# Side-chain replacements in a minibinder against a DinB-like protein

The target is a DinB-like domain-containing protein from the bacterial candidate phyla.

Target sequence: MINEAVRKYILQGTAASPTVLAYLLKNAPKQVYDRRPDPERFTIREVVAHLADWESVWMERLSKVRDEDRPTLPDRDPDQMAKEHGYEHADVGASLRRFQEGRREVLKLLENLEPSEWSRIGHHTTRGTLSIHDLAVIMLGHDNYHLVQVTEWIELP

Starting minibinder: MSDKEIIQLVLENFMFQFEFAKRRGFDVEVFVKLNLKQVFGMLPPYVNPDDFEEFYKEVKDAALEGDPGKVVKLIYDFVRKNGKDSDDDFFDSK

Structure prediction before any mutation:
Amino acid sequence: MINEAVRKYILQGTAASPTVLAYLLKNAPKQVYDRRPDPERFTIREVVAHLADWESVWMERLSKVRDEDRPTLPDRDPDQMAKEHGYEHADVGASLRRFQEGRREVLKLLENLEPSEWSRIGHHTTRGTLSIHDLAVIMLGHDNYHLVQVTEWIELP
Amino acid sequence: MSDKEIIQLVLENFMFQFEFAKRRGFDVEVFVKLNLKQVFGMLPPYVNPDDFEEFYKEVKDAALEGDPGKVVKLIYDFVRKNGKDSDDDFFDSK
Repeated sequence: MINEAVRKYILQGTAASPTVLAYLLKNAPKQVYDRRPDPERFTIREVVAHLADWESVWMERLSKVRDEDRPTLPDRDPDQMAKEHGYEHADVGASLRRFQEGRREVLKLLENLEPSEWSRIGHHTTRGTLSIHDLAVIMLGHDNYHLVQVTEWIELP
Repeated sequence: MSDKEIIQLVLENFMFQFEFAKRRGFDVEVFVKLNLKQVFGMLPPYVNPDDFEEFYKEVKDAALEGDPGKVVKLIYDFVRKNGKDSDDDFFDSK
């Protein structure tokens, strides 16, 4: 049974991630979108496409835990997806809109959960047992990691 | 990662974004409020709900006043008071 204040802050954070990203992109020169300061990590352009695509992964994971009894959670290879979907050529504006749209659907799913449903669990191969509550917090951490990455890439000389 | 480590990481990321907003001349009120909401969504599993609303308000007010020393103090005091040791790692991110 999720605490109502906890639920409120999770939902506010979930809604905020695309808006923070939009602010970062609006105030960054487009010339920085293709900086690759680390050859093992995404550029800004690739991050935005990755966030947009990962919304489908979050929806699949959350939906399965909502609807099935202790499901195995799907895993995806982000490098393979980046190649298959051509992230290095993605339109950043289009990717941002896809992220915003996908997040609205994730929010709708979470907003419609009964308080007891937040405790429903699934199993991730490497992370073990995860509730919907855990998945939402992990999603926010994943958003934050990439928002910080975008900021770092913007700030580099 | 322990609760204290997770809380510390989250708050360090907030401070980084706050200083970025100031240096770049972003609308600090809008950006700080949005980024604070994003960051604070991760904290509820690790904090006493009774303390959370007041802590959020204090950090928000200090950040909007442009007082980074106060923000740092509030965050570290909160971590010292409210951190729980945990063996679980819920924030493993790619």

All structures and binding outcomes described here are computational predictions rather than measurements.

## The binder's first two helices

The first variant changes binder Phe16 to Lys and Ser93 to Phe, and is a better predicted binder than the starting design. In helix 1, Phe16 lies against target Val148, Thr151 and Glu152; lysine trades that packing for a salt bridge to Glu152, plausibly a better match for an acidic neighbour. Phe93, in a loop, makes no stable contact at this stage, and binder Gln38 loses some hydrogen bonds. The variant becomes the reference, the best design so far, on which subsequent replacements are made.

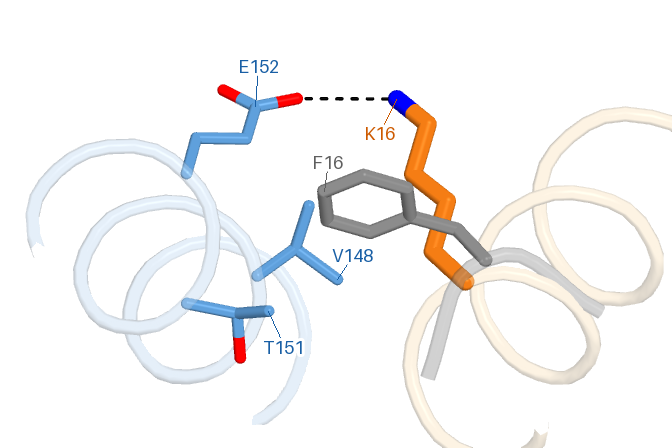
Phe16 to Lys beside target Val148, Thr151 and Glu152, with the old side chain gray, the new one orange and target residues blue. Here and below, any dashes link polar atoms that lie close in one sampled model; the discussion ignores those that don't recur across predictions.

Changing binder Phe20 to Lys, Arg24 to Gly, Phe26 to Tyr and Leu34 to Val gives a large predicted loss. No reliable bound arrangement emerges, so only the old contacts can inform us. Phe20 covers target Leu24, Thr151, Ile154 and Glu155, Arg24 pairs with Glu155, and Phe26 and Leu34 meet Tyr23. Disrupting so much nonpolar packing probably contributes, and the reference is retained.

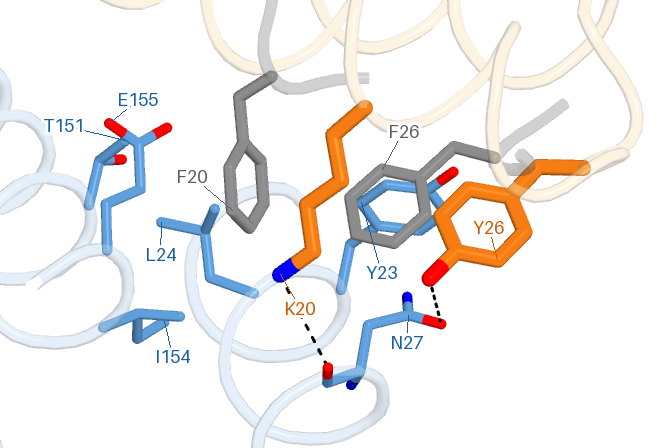
Phe20 to Lys and Phe26 to Tyr, with target Tyr23, Leu24, Asn27, Thr151, Ile154 and Glu155.

With Asn13 to Trp and Phe31 to His, the binder is expected to be much weaker, and neither is kept. Tryptophan still touches target Asn144 and Val148 but lacks the asparagine's hydrogen bond to Asn144. In helix 2, the smaller, more polar histidine retains target Tyr23 while releasing Val20 and Leu24. Either change could be responsible.

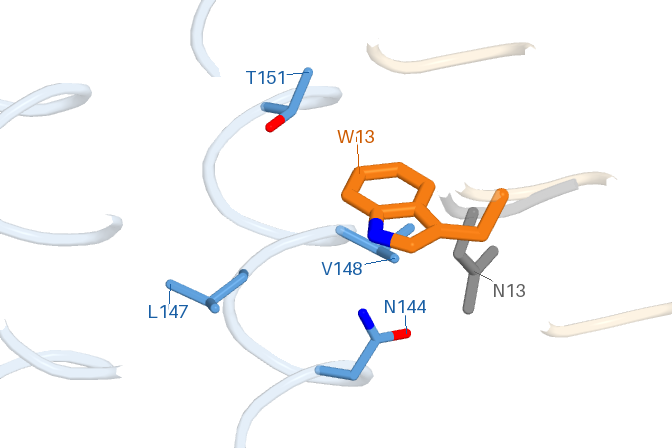
Asn13 to Trp near target Asn144, Leu147, Val148 and Thr151.

Binder Arg23 to Glu with Gln38 to Glu yields a far poorer predicted binder, which cannot be placed with confidence and is discarded. Arg23 forms a salt bridge with target Glu155, which a glutamate would be expected to repel. Gln38 hydrogen-bonds to target Ser17, and a carboxylate there would add charge while losing the amide's ability to donate hydrogen bonds.

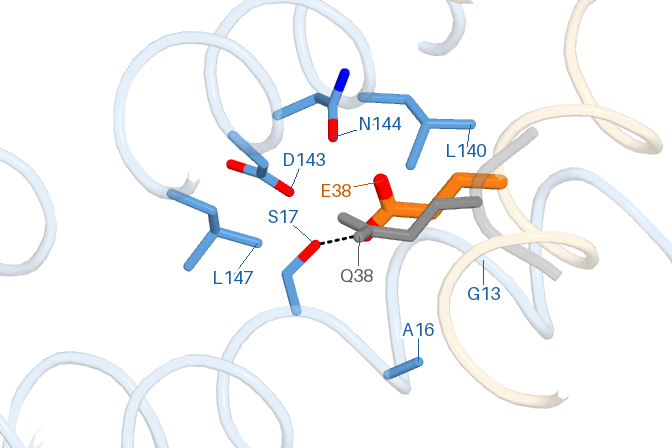
Gln38 to Glu among target Ala16, Ser17, Leu140, Asp143 and Asn144.

A large predicted loss also follows Phe20 to Val, Leu34 to Tyr and Gly41 to Tyr, leaving the reference in place. The binding geometry is again unresolved. Valine is probably too short to span the surface under binder Phe20. Tyrosines may crowd the site of Leu34, against target Thr19, Val20 and Tyr23, and that of Gly41, which grazes target Tyr9, Ile10, Val137 and Leu140.

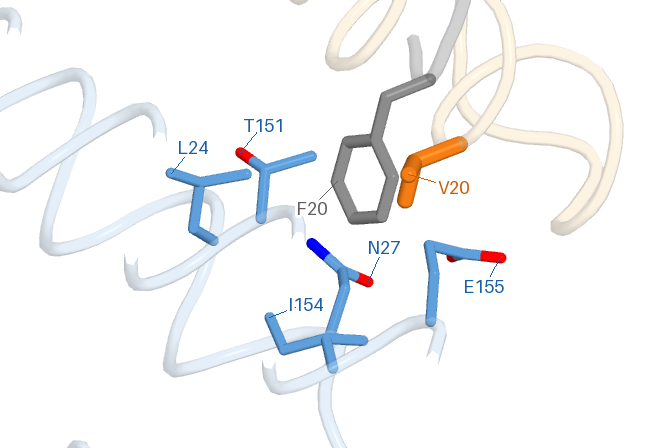
Phe20 to Val facing target Leu24, Thr151, Ile154 and Glu155.

## Helix 2 and the surrounding loops

The next variant combines Arg24 to Gln, Val30 to His, Val72 to Lys and Asp88 to Ile, for a predicted gain. Binder Gln24 holds target Glu155 by a hydrogen bond instead of a salt bridge, His30 takes over the packing on target Tyr23, and position 72 stays off the interface. Unlike the aspartate, loop residue Ile88 reaches target Asp134 and Ile138. Exchanging a negative charge for a nonpolar group may suit that acidic and hydrophobic patch, although its contribution is not isolated. All four enter the reference.

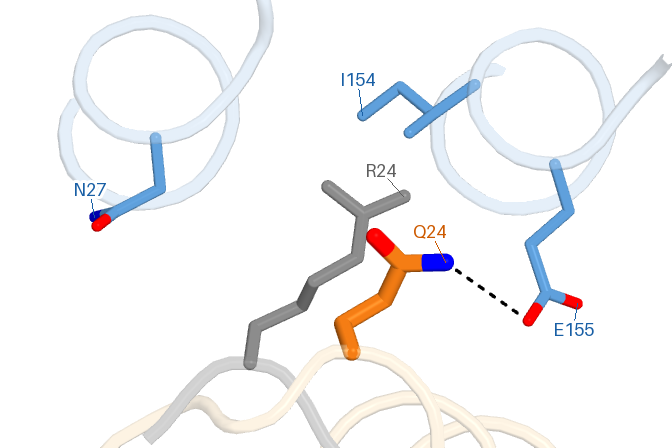
Arg24 to Gln beside target Asn27, Ile154 and Glu155.

Replacements of Leu34 to Arg, Gly41 to Asp and Pro45 to Phe make a much poorer predicted binder and are dropped. Without a dependable model of the complex, the cause is uncertain. In the reference these helix 2 residues lie by target Thr19, Ile10 and His133 respectively. Burying the new charges could be costly, and phenylalanine needs much more room than proline.

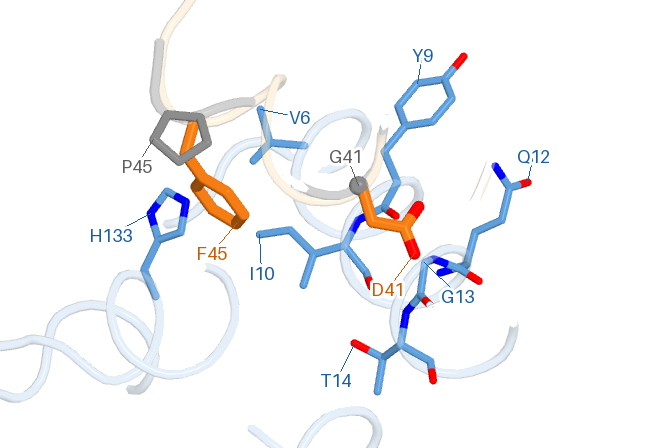
Pro45 to Phe and Gly41 to Asp, laid onto the earlier design's pose near target Val6, Tyr9, Ile10, Gly13 and His133.

When Phe26 changes to Tyr, Gln38 to Thr and Pro49 to Gly, predicted binding falls sharply and no convincing complex forms. Binder Gln38 here hydrogen-bonds to target Ser17, Asn144 and the Leu140 backbone, a span threonine probably cannot match. The loop replacements may also matter, since Phe26 rests on target Tyr23 and Asn27, and Pro49 on Asn3. The reference stands.

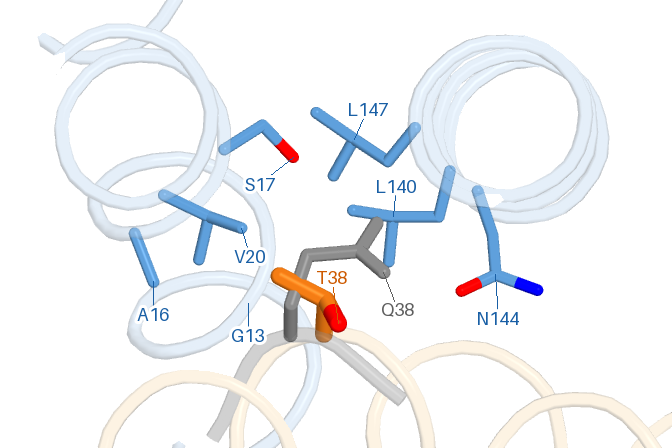
Gln38 to Thr among target Ala16, Ser17, Leu140, Asn144 and Leu147.

Binder Phe31 to Tyr together with Pro44 to Ser is expected to give a stronger binder. Tyr31 keeps a ring against target Val20 and Tyr23, though not Leu24. Ser44 gives up target Tyr9 but stays on Val6 and adds a hydrogen bond to His133, which proline's side chain cannot make. That bond may help, as may a new one from binder His30 to target Tyr23. This variant becomes the reference.

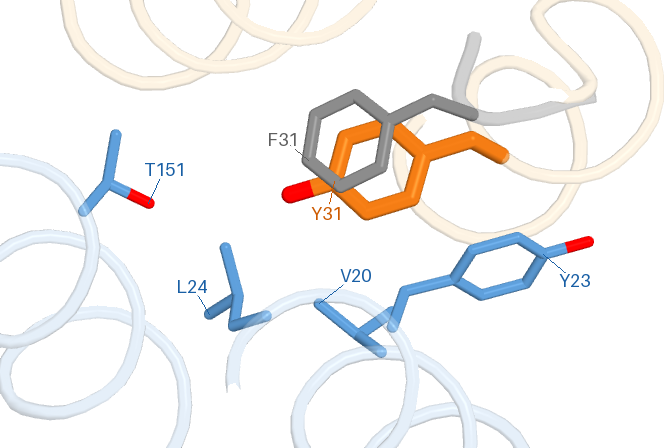
Phe31 to Tyr beside target Val20, Tyr23, Leu24 and Thr151.

## The surfaces around target Tyr9 and Tyr23

Changing Phe52 to Leu and Lys94 to Arg leaves predicted binding about the same, and the reference is unchanged. In helix 3, leucine rests on target Tyr9 as phenylalanine does, suggesting that an aromatic ring is optional there. The binder's terminal residue loses its backbone hydrogen bond to target Tyr145, and the Ser44 bond to target His133 also disappears, without evident net cost.

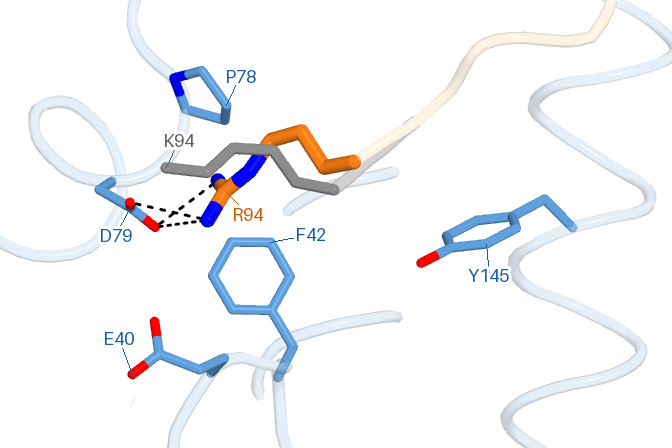
Lys94 to Arg near target Glu40, Pro78 and Tyr145.

The combination of His30 to Asp, Tyr31 to Phe and Glu53 to Asp brings no appreciable predicted change and is not adopted. Binder Asp30 scarcely reaches target Tyr23, whereas Phe31 recovers Leu24. Although shorter than glutamate, Asp53 preserves the salt bridge to target Lys8 and the hydrogen bond to Tyr9.

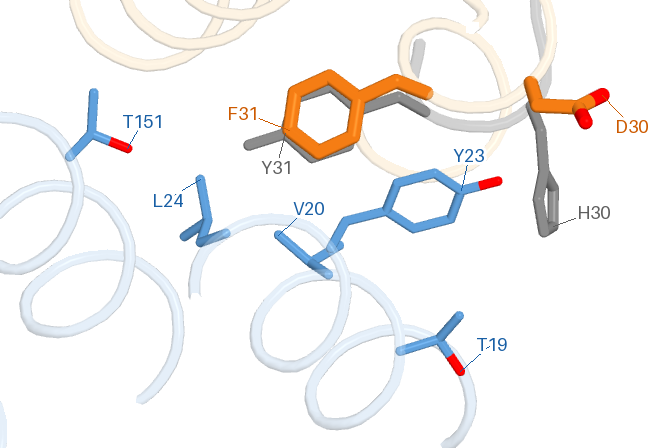
Tyr31 to Phe and His30 to Asp, with target Thr19, Val20, Tyr23 and Leu24.

A related variant has His30 to Glu, again with Tyr31 to Phe and Glu53 to Asp, and is likewise predicted to match the reference, which it does not displace. The longer glutamate packs on target Tyr23 without hydrogen-bonding to it, and Asp53 keeps its polar bonds. As these two variants differ only at binder position 30, the extra packing appears to matter little.

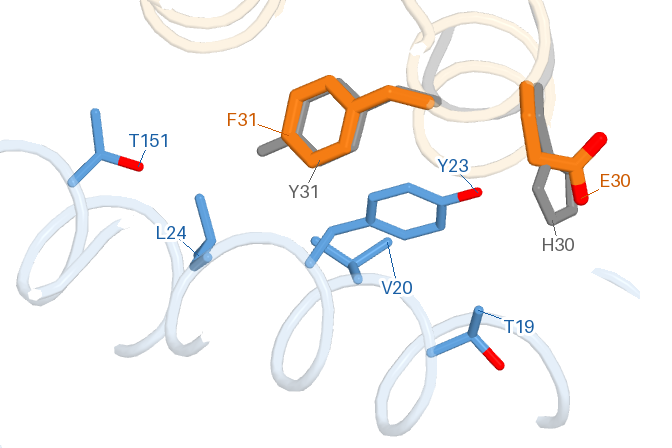
Tyr31 to Phe and His30 to Glu, with target Thr19, Val20, Tyr23 and Leu24.

For Phe26 to Ser, Leu34 to Arg and Glu53 to Lys, the result is a large predicted loss, so none is retained. Binder Ser26 exchanges ring packing on target Tyr23 and Asn27 for a backbone hydrogen bond to Tyr23. Arg34 keeps target Ala16 and Thr19 but leaves Val20 and Tyr23. Lys53 forfeits the bonds to target Lys8 and Tyr9 and brings like charges together. Damage around both tyrosines probably contributes.

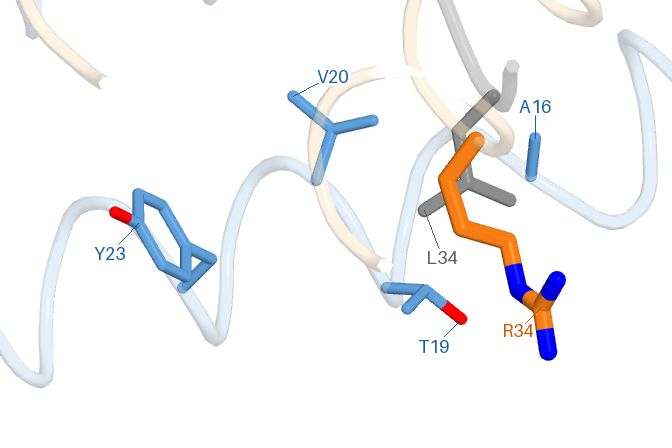
Leu34 to Arg against target Ala16, Thr19, Val20 and Tyr23.

Binder Lys37 to Ser, Phe40 to Ile and Tyr56 to Phe together produce a better predicted binder and the next reference. Ser37 adds a hydrogen bond to the existing contact with target Gln12, perhaps because a short side chain holds its polar group more steadily. Ile40 and Phe56 both remain on target Tyr9, so their contacts reveal no particular advantage.

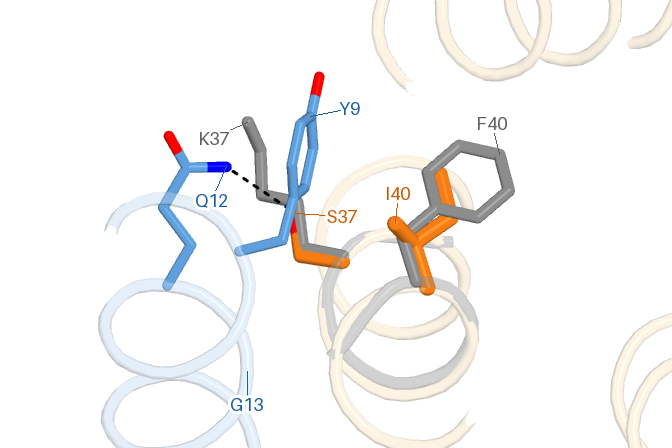
Lys37 to Ser and Phe40 to Ile beside target Tyr9, Gln12 and Gly13.

## Along target residues 133 to 151

A predicted gain accompanies Gln17 to Leu, Gly41 to Ala and Phe90 to Ile. In helix 1, Leu17 exchanges a hydrogen bond to target Thr151 for packing on Leu24, Leu147 and Val148, a natural setting for an aliphatic side chain. The methyl of Ala41 settles on target Ile10, while loop residue Ile90 keeps Val137 but loses Ile138. Closer hydrophobic complementarity is a reasonable explanation, and all three are carried forward.

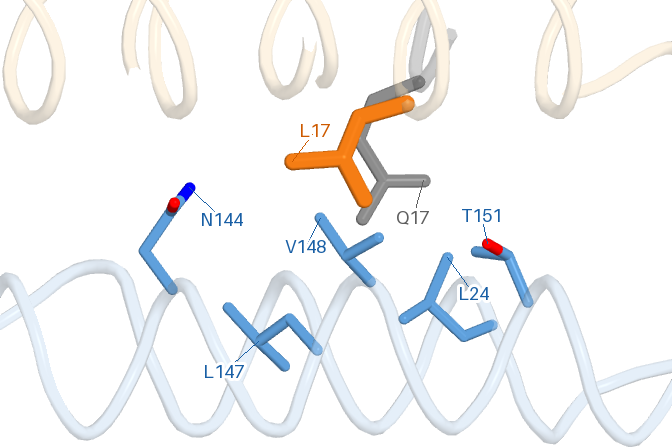
Gln17 to Leu among target Leu24, Leu147, Val148 and Thr151.

With Phe56 to Ile, Ile90 to Leu and Phe93 to Gln, the variant is expected to be a far weaker binder and is set aside. Binder positions 56 and 90 keep their respective partners, target Tyr9 and Val137. Phe93 now covers target Gly141, His142 and Tyr145 in the reference, but glutamine retains only Tyr145. Losing the ring may contribute, as may the broken salt bridge from binder Glu53 to target Lys8.

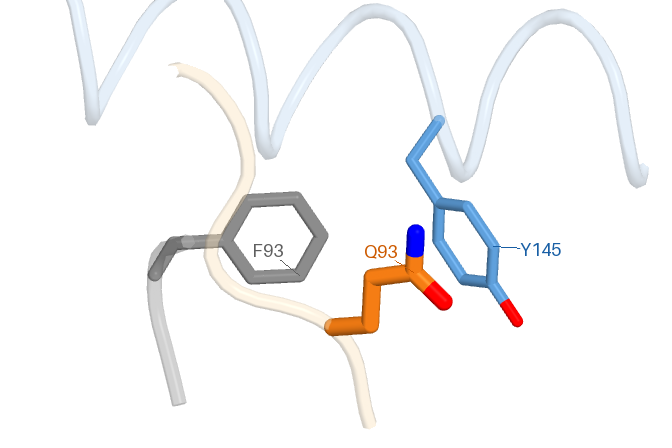
Phe93 to Gln beside target Tyr145, with the old binder laid onto the new pose.

Leu11 to Val with Pro45 to Leu makes little difference to predicted binding, and the reference remains. Binder position 11 has no lasting target contact with either residue. Leu45 adds target His133 to proline's contact with Val137, without discernible benefit.

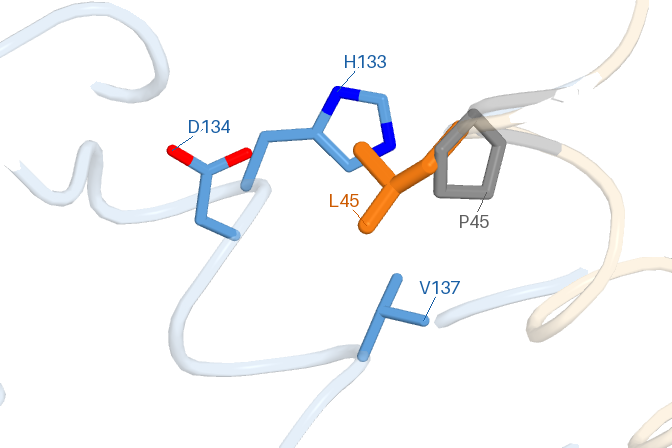
Pro45 to Leu near target His133, Asp134 and Val137.

## What the target favors

The best design is the reference that gained Leu17, Ala41 and Ile90. It is a far better predicted binder than the starting design, with a confidently modelled interface.

Its sequence: MSDKEIIQLVLENFMKLFEFAKRQGFDVEHYVKLNLSQVIAMLSPYVNPDDFEEFFKEVKDAALEGDPGKVKKLIYDFVRKNGKDSDIDIFDFK

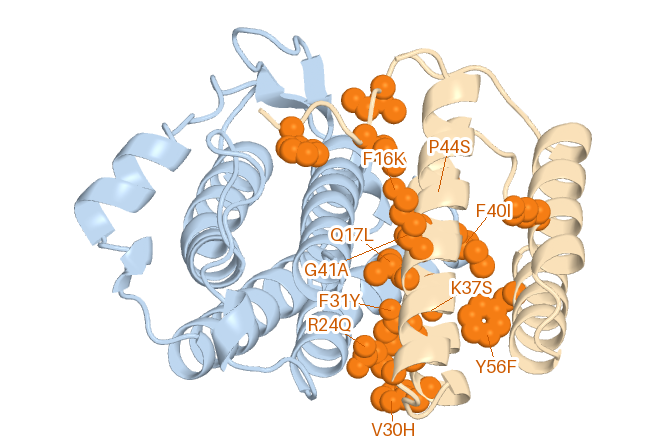
The final complex, with the target pale blue, the binder pale orange and side chains that differ from the start as orange spheres.

The predictions favor nonpolar cover over the target's helices, although every variant combines replacements and individual preferences remain inferences. Binder Leu17 and Phe20 occupy the patch formed by target Leu24, Leu147, Val148 and Ile154. Leu34 and rings at 26 and 31 surround target Tyr23, while hydrophobic residues at 40, 52 and 56 meet Tyr9. Loop residues Ile88, Ile90, Phe91 and Phe93 extend this cover from target Asp134 to Tyr145. Binder position 41 appears to need a small residue such as alanine.

Polar groups are favored where they have specific partners: binder Lys16 and Arg23 opposite target Glu152 and Glu155, an acid at 53 opposite Lys8, amides at 13 and 38 for Asn144 and Ser17, and serines at 37 and 44 for Gln12 and His133. Binder position 30 appears comparatively permissive.

The large predicted losses argue against reversing the charges at binder positions 23 and 53, putting bulk or charge at 41, or removing the rings at 20 and 93. They also counsel against replacing Asn13, Phe26, Leu34 or Gln38, since every variant that alters one of them is a much poorer predicted binder.